Scientist: The target is a DUF5615 domain-containing protein from Bacteroidota: MKALCDVHIAFKVVYFLQKNGIETKHVNELPNGCFTADPEICDFADQGDYVMITKDADFLDSFLLQKSPRKLLKINLGNITTSRLIAILEENIDYLKSFFETNEGCIEIYSDRIFAYKPN

The starting nanobody, numbered sequentially along its chain, is: QVQLVESGGGLVQAGGSLRLSCAASGFTSIILAMYWYRQAPGKEREWVAAITVESGATRYADSVKGRFTISRDNAKNTVYLQMNSLKPEDTAVYYCNVLSVDSGGYFDQYWGQGTQVTVSA

Every structure and binding outcome here is a computed prediction, not a measurement.

The first variant changes binder Arg59 to Pro, Val101 to Met and Tyr106 to Asn. What happens?

Colleague: Arg59 rests against target Gln66, Val101 against Tyr117, and Tyr106 against Lys118 and Asn120. With all three replaced, predicted binding is greatly reduced, and the nanobody has no reliable placement. The damage can't be assigned to any one substitution.

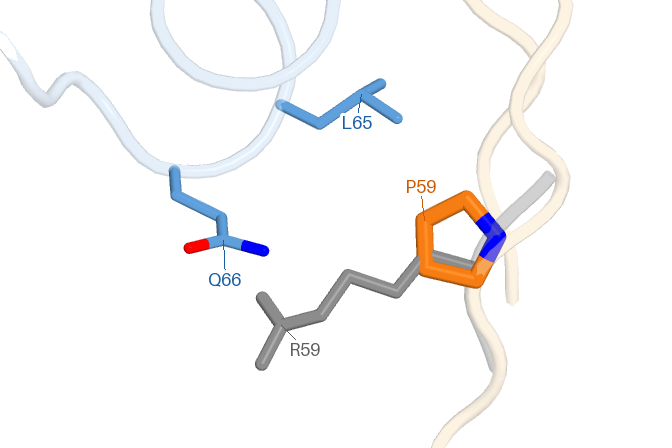
Binder Arg59 to Pro is overlaid on the earlier pose near target Leu65 and Gln66, with the old side chain gray, the new one orange and target residues blue. These views use one predicted model apiece and draw its polar contacts as dashes; only those that persist from model to model count as bonds in the text.

Scientist: What about binder Thr52 to Ile, Leu99 to Pro and Phe107 to Tyr?

Colleague: Thr52 hydrogen-bonds to target Asp61 and touches Leu64 and Leu65. Leu99 grazes target Leu64, while Phe107 contacts target Phe63 and the stretch from Tyr117 to Asn120. The modelled interaction gets much weaker, leaving the pose uncertain. A lost hydroxyl at 52, a distorted backbone at 99 or crowding at 107 could each contribute.

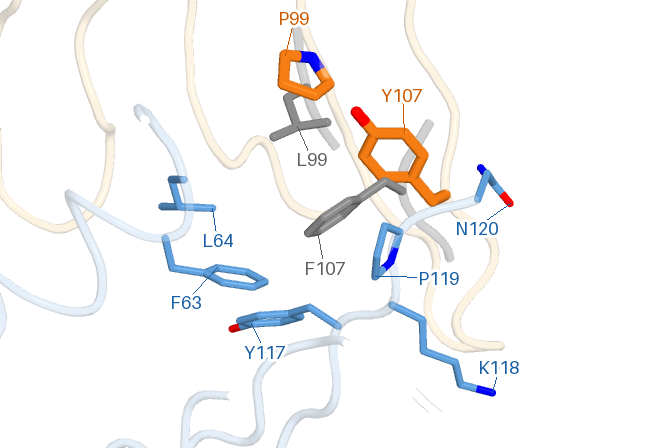
Binder Phe107 to Tyr and Leu99 to Pro are overlaid on the earlier pose near target Phe63, Leu64 and Tyr117.

Scientist: And binder Ala57 to Ile alone?

Colleague: This CDR2 alanine lies against target Asp61. The variant is expected to be a weaker binder, with no dependable pose. A larger hydrocarbon probably fits poorly beside that carboxylate.

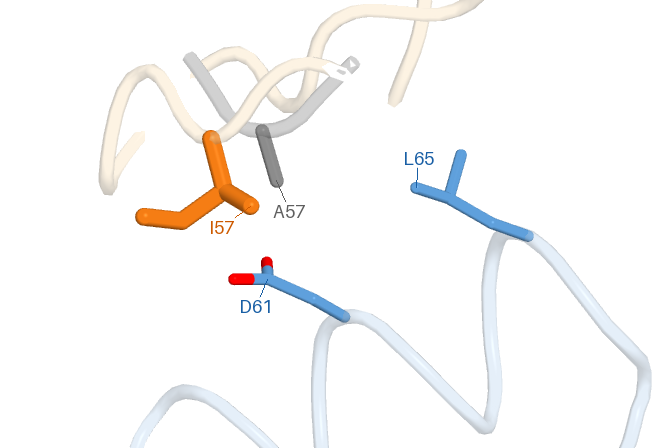
Binder Ala57 to Ile is shown with target Asp61 and Leu65.

Scientist: How does binder Ala50 to Leu fare?

Colleague: Ala50, also in CDR2, only brushes target Leu65. Leucine is predicted to be severely damaging, and no clear binding arrangement emerges. That light contact may leave little spare room.

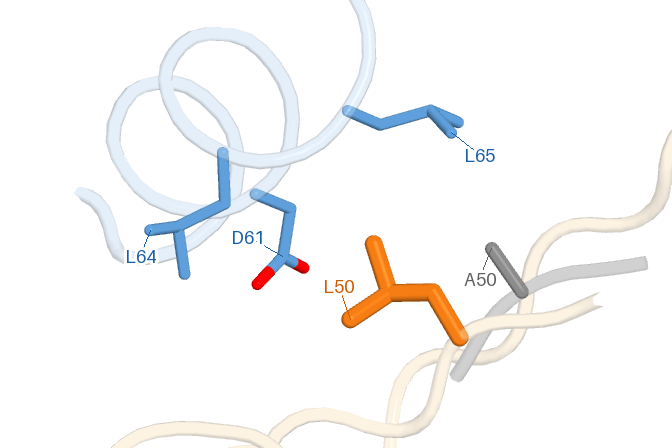
Binder Ala50 to Leu appears beside target Asp61, Leu64 and Leu65.

Scientist: Suppose the binder takes Leu32 to Ile, Arg59 to Phe and Tyr106 to Thr.

Colleague: Leu32, in CDR1, sits against target Leu64 and Tyr117. Arg59 meets target Gln66, and Tyr106 meets Lys118 and Asn120. The combination is predicted to bind far more weakly. Without a trustworthy pose, the contacts can't say which change is responsible.

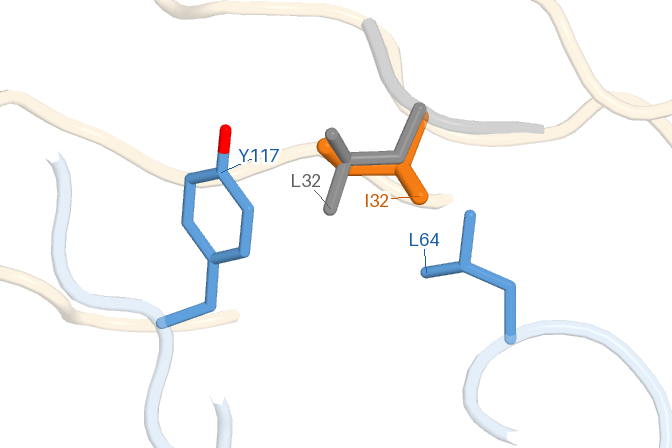
Binder Leu32 to Ile is overlaid on the earlier pose beside target Leu64 and Tyr117.

Scientist: What if the only substitution is binder Leu32 to His?

Colleague: That again replaces the side chain touching target Leu64 and Tyr117. Predicted binding is reduced, and the new contacts are uncertain. A polar imidazole is probably a poorer partner than leucine for this hydrophobic patch.

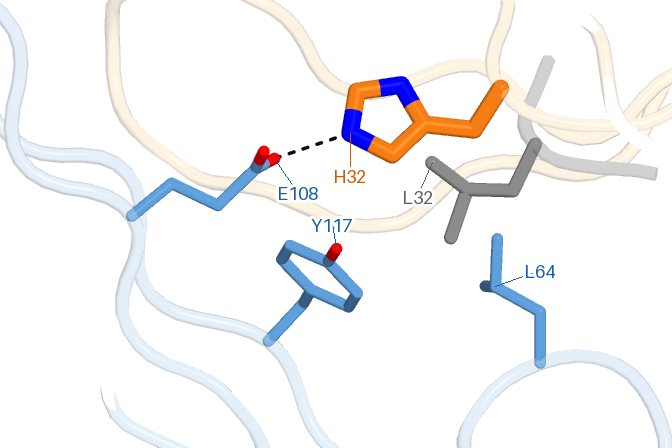
Binder Leu32 to His is shown with target Leu64, Glu108 and Tyr117.

Scientist: Back in CDR2, what does Ser55 to Asn do?

Colleague: The binder's serine donates a hydrogen bond to target Asp61. With asparagine, the modelled interaction gets much weaker and the complex is poorly defined. Asparagine can donate hydrogen bonds too, so its size or its effect on the loop's shape may be the trouble.

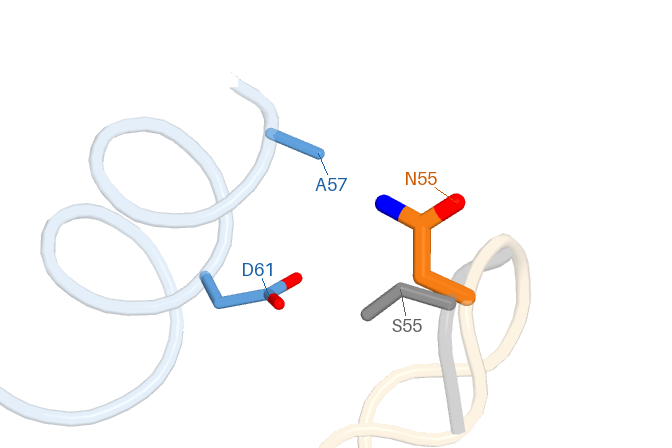
Binder Ser55 to Asn appears near the target's Ala57 and Asp61.

Scientist: And binder Thr52 to Leu?

Colleague: Thr52 combines a hydrogen bond to target Asp61 with contacts to Leu64 and Leu65. Predicted binding is sharply reduced, with no convincing placement. Leucine might suit the target's two leucines, but it likely puts nonpolar bulk beside an aspartate that needs water or a polar partner.

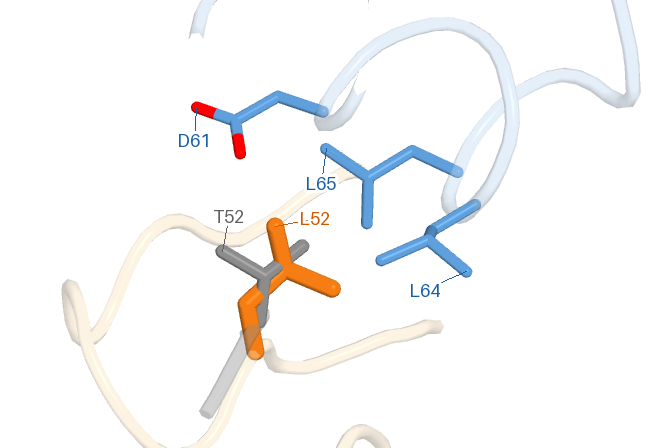
Binder Thr52 to Leu is shown among target Asp61, Leu64 and Leu65.

Scientist: In CDR3, what comes of binder Phe107 to Leu?

Colleague: Phe107 nestles against target Phe63, Tyr117, Lys118 and Pro119, and its backbone hydrogen-bonds to Lys118 and Asn120. The variant is predicted to bind more tightly and becomes the template. Leucine keeps the Phe63, Tyr117 and Lys118 contacts, including the backbone bond to Lys118, but gives up Pro119 and Asn120. Elsewhere, binder Tyr35 now touches target Leu65, and binder Asp108 hydrogen-bonds to target Asn120. A smaller hydrophobic side chain may let its neighbours settle closer.

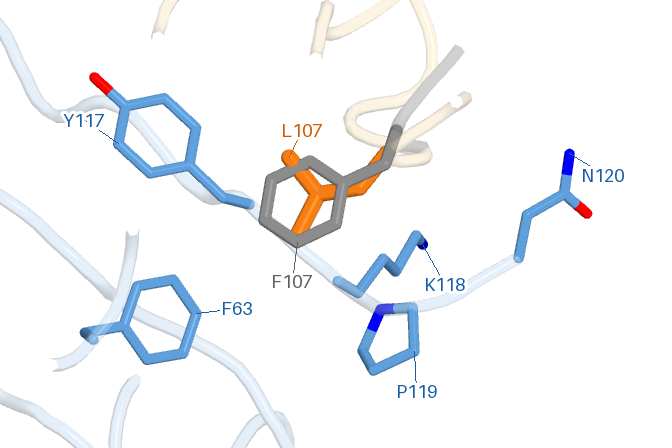
Binder Phe107 to Leu is shown with target Phe63 and Tyr117 through Asn120.

Scientist: With Leu107 in place, how does binder Thr52 to Leu behave?

Colleague: In this template, Thr52 touches target Asp61, Leu64 and Leu65 without the hydrogen bond. Leucine is again predicted to be very damaging, and the pose is unresolved. Losing that bond therefore seems an incomplete explanation, which points toward bulk or burial of the target's charge.

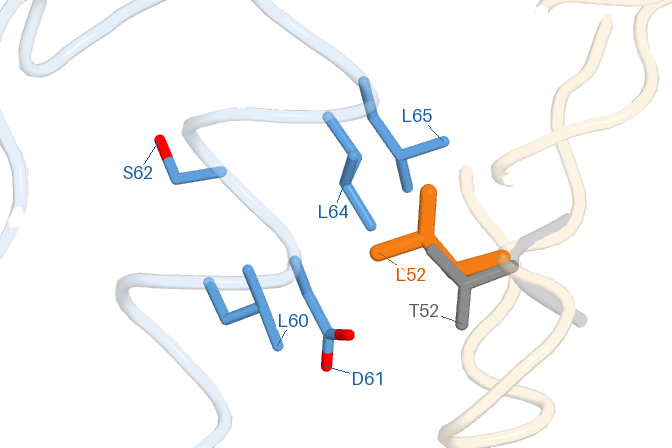
Binder Thr52 to Leu is overlaid on the earlier pose near target Asp61, Leu64 and Leu65.

Scientist: What about Thr52 to Ile on the same template?

Colleague: The same contacts with target Asp61, Leu64 and Leu65 are at stake. This variant is expected to be a far weaker binder and can't be placed reliably. Isoleucine keeps threonine's branching, so the missing hydroxyl or the added size is the likelier cause.

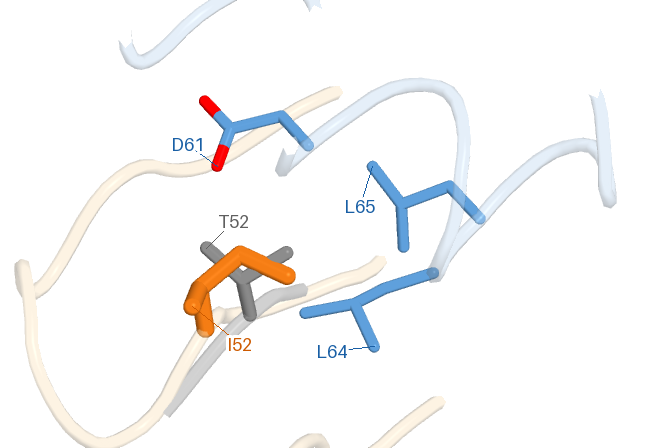
Binder Thr52 to Ile appears with target Asp61, Leu64 and Leu65.

Scientist: In CDR1, what follows from binder Tyr35 to Lys?

Colleague: Tyr35 hydrogen-bonds to the backbone of target Leu64 and leans on Leu65. The modelled interaction gets weaker. Yet lysine preserves both interactions, and binder Leu99 gains contact with target Leu64, so the contacts don't explain the decline.

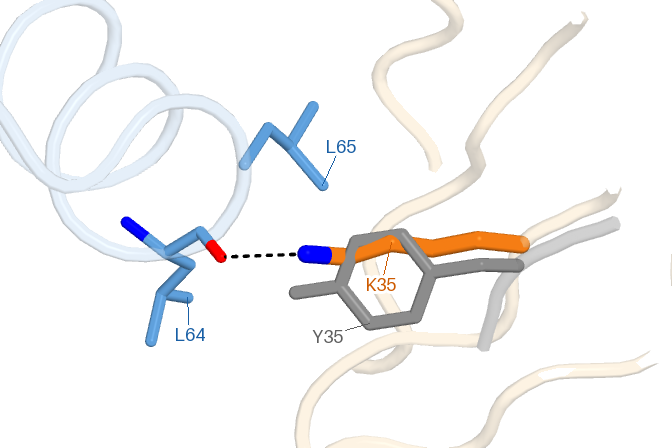
Binder Tyr35 to Lys is shown beside target Leu64 and Leu65.

Scientist: And binder Tyr106 to Leu?

Colleague: This CDR3 tyrosine lies along target Lys118 and Asn120. Predicted binding is essentially unchanged, so the template keeps tyrosine. Leucine touches the same residues, and binder Leu107 adds a backbone hydrogen bond with target Asn120. The aromatic ring appears dispensable here.

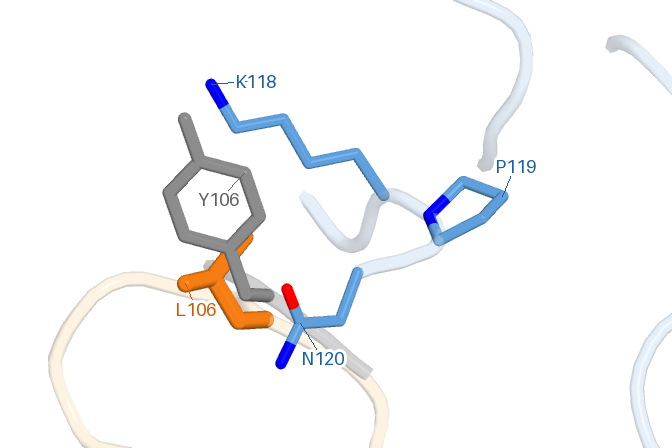
Binder Tyr106 to Leu appears with target Lys118, Pro119 and Asn120.

Scientist: What does binder Thr52 to Asn give?

Colleague: Threonine still sits against target Asp61, Leu64 and Leu65. Predicted binding is greatly improved, and Asn52 joins Leu107 in the template. Asparagine hydrogen-bonds to Asp61 and stays against Leu65, while binder Ser55 loses its own bond to Asp61. Binder Arg59 gains contact with target Gln66, and binder Leu107 forms a backbone bond with target Asn120. The amide probably reaches the carboxylate better than threonine's hydroxyl does, providing a partner that leucine and isoleucine cannot.

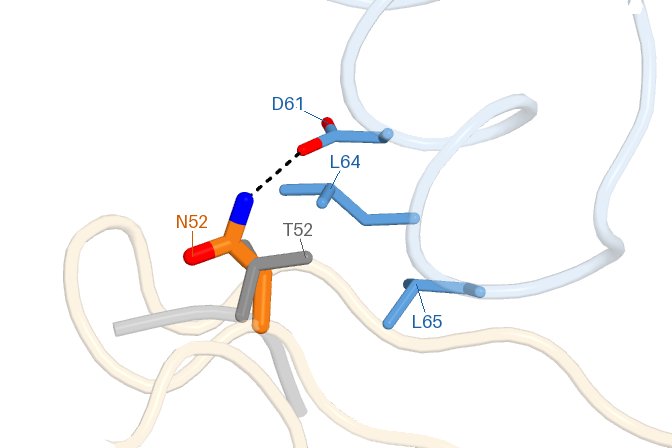
Binder Thr52 to Asn is shown with target Asp61, Leu64 and Leu65.

Scientist: From there, what about binder Ser55 to Pro?

Colleague: Ser55 now makes only glancing contact with target Asp61. The variant is predicted to bind much more weakly, with no settled pose. Proline restricts the backbone and removes its amide hydrogen. Taken with the asparagine result at 55, this suggests the loop needs a small, adaptable residue there.

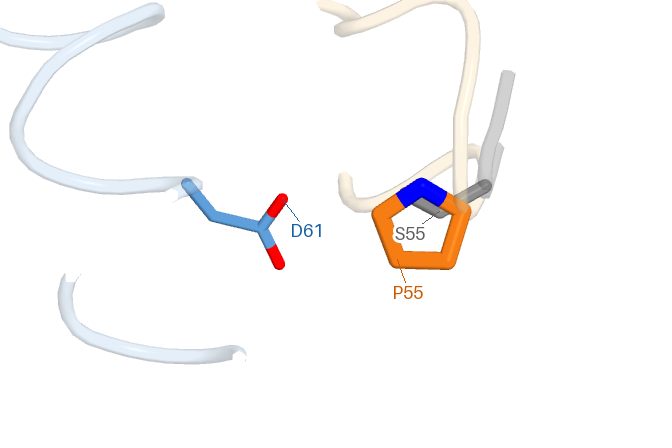
Binder Ser55 to Pro is overlaid on the earlier pose next to target Asp61.

Scientist: How do binder Arg59 to Thr, Tyr106 to Ile and Asp108 to Pro fare together?

Colleague: Arg59 hydrogen-bonds to target Gln66 and the backbone of Asp58, and also touches Leu65. Tyr106 contacts target Lys118 and Asn120, and Asp108 bonds to that same Asn120. The set is predicted to be highly damaging, and its contacts are uncertain. Threonine lacks arginine's reach and proline could bend CDR3, but neither effect is isolated.

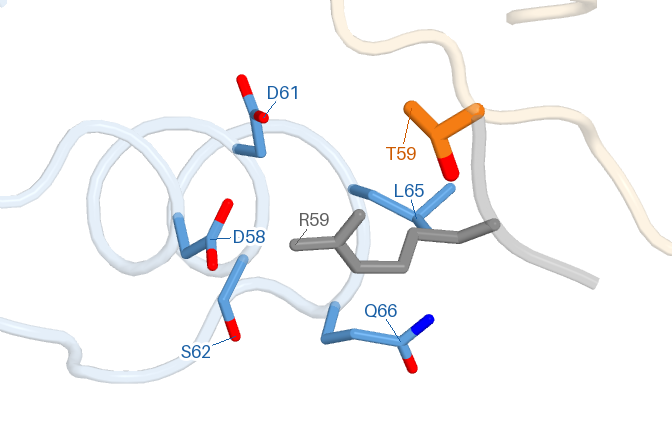
Binder Arg59 to Thr is shown with target Asp58, Asp61, Ser62, Leu65 and Gln66.

Scientist: And binder Tyr35 to Val, Tyr106 to Gly and Gln109 to Asp?

Colleague: Tyr35 bonds to the backbone of target Leu64 and touches Leu65, Tyr106 meets target Lys118 and Asn120, and Gln109 just reaches target Lys67. The modelled interaction gets stronger, and all three enter the template. Val35 and Gly106 hardly contact the target, but Asp109 forms a salt bridge with Lys67.

Binder Trp47, in the framework, gains a hydrogen bond to the backbone of target Leu65, and binder Leu99 settles against Leu64. Binder Arg59 trades its packing against target Leu65 and Gln66 for a bond to Ser62. The charge pair may help, as may the room left by two tyrosines, but their shares can't be separated.

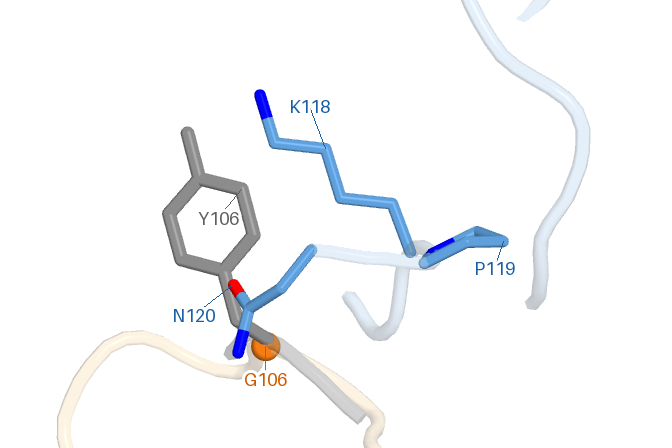
Binder Tyr106 to Gly appears beside target Lys118, Pro119 and Asn120.

Scientist: What happens with binder Ala50 to Ile?

Colleague: Ala50 now rests against target Leu65. The variant is expected to be a weaker binder, so alanine stays. Isoleucine still touches Leu65, but the nanobody shifts. Binder Ile30 and Leu32 gain contact with target Phe115, and Leu32 with Tyr117. Meanwhile, binder Trp47 loses its bond to target Leu65 and its contact with Gln66, and binder Asn52 loses its bond to Asp61. The extra bulk probably pushes those partners apart.

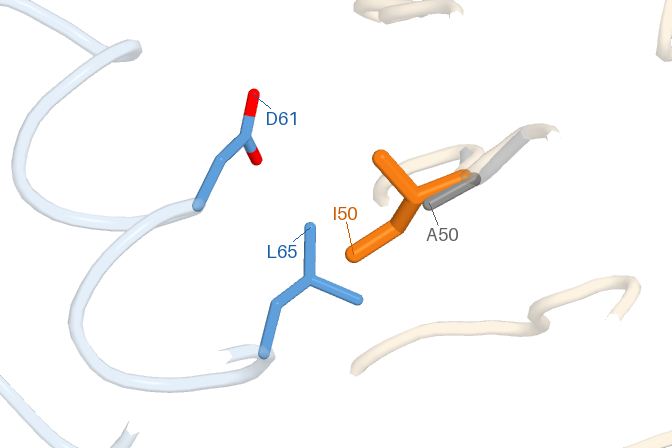
Binder Ala50 to Ile is shown near target Asp61 and Leu65, with the old binder overlaid on the new pose.

Scientist: Which design comes out best overall?

Colleague: The one carrying Tyr35 to Val, Thr52 to Asn, Tyr106 to Gly, Phe107 to Leu and Gln109 to Asp. It is predicted to bind far more tightly than the starting nanobody, with a confidently modelled interface. Its sequence is: QVQLVESGGGLVQAGGSLRLSCAASGFTSIILAMVWYRQAPGKEREWVAAINVESGATRYADSVKGRFTISRDNAKNTVYLQMNSLKPEDTAVYYCNVLSVDSGGGLDDYWGQGTQVTVSA

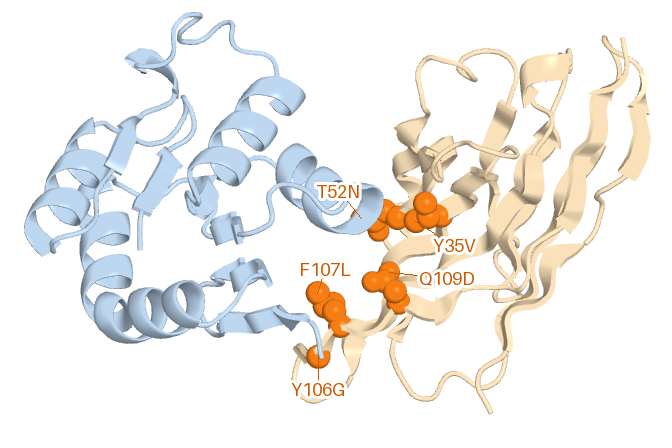
The whole final complex shows the target in pale blue and the binder in pale orange, with side chains that differ from the start as orange spheres.

Scientist: So what does this target want from a binder?

Colleague: The predictions favor polar partners around target Asp61 and moderately sized hydrophobic ones around Phe63, Leu64 and Tyr117. The clearest single gain is binder Asn52, a compact hydrogen-bond donor to Asp61. Nearby, binder Arg59 uses its long polar side chain to reach target Asp58, Ser62 and Gln66, although it is never changed alone. Binder Leu32 and Leu99 cover target Leu64, while binder Ala50 and Trp47 meet Leu65.

In CDR3, the predictions prefer leucine to phenylalanine at 107, against target Phe63 and Tyr117, with binder Val101 also touching Tyr117. The backbones of binder Gly105 and Leu107 pair with the target strand at Lys118. Binder Asp102 and Asp108 hydrogen-bond to target Asn120, and binder Asp109 complements target Lys67. Binder position 106 seems to need no large side chain.

On the binder, the predictions argue against bulky hydrophobic residues at 50, 52 and 57, asparagine or proline at 55, histidine at 32 and lysine at 35. They favor keeping 50, 55 and 57 small, even where a light contact makes it look as though there is room to grow.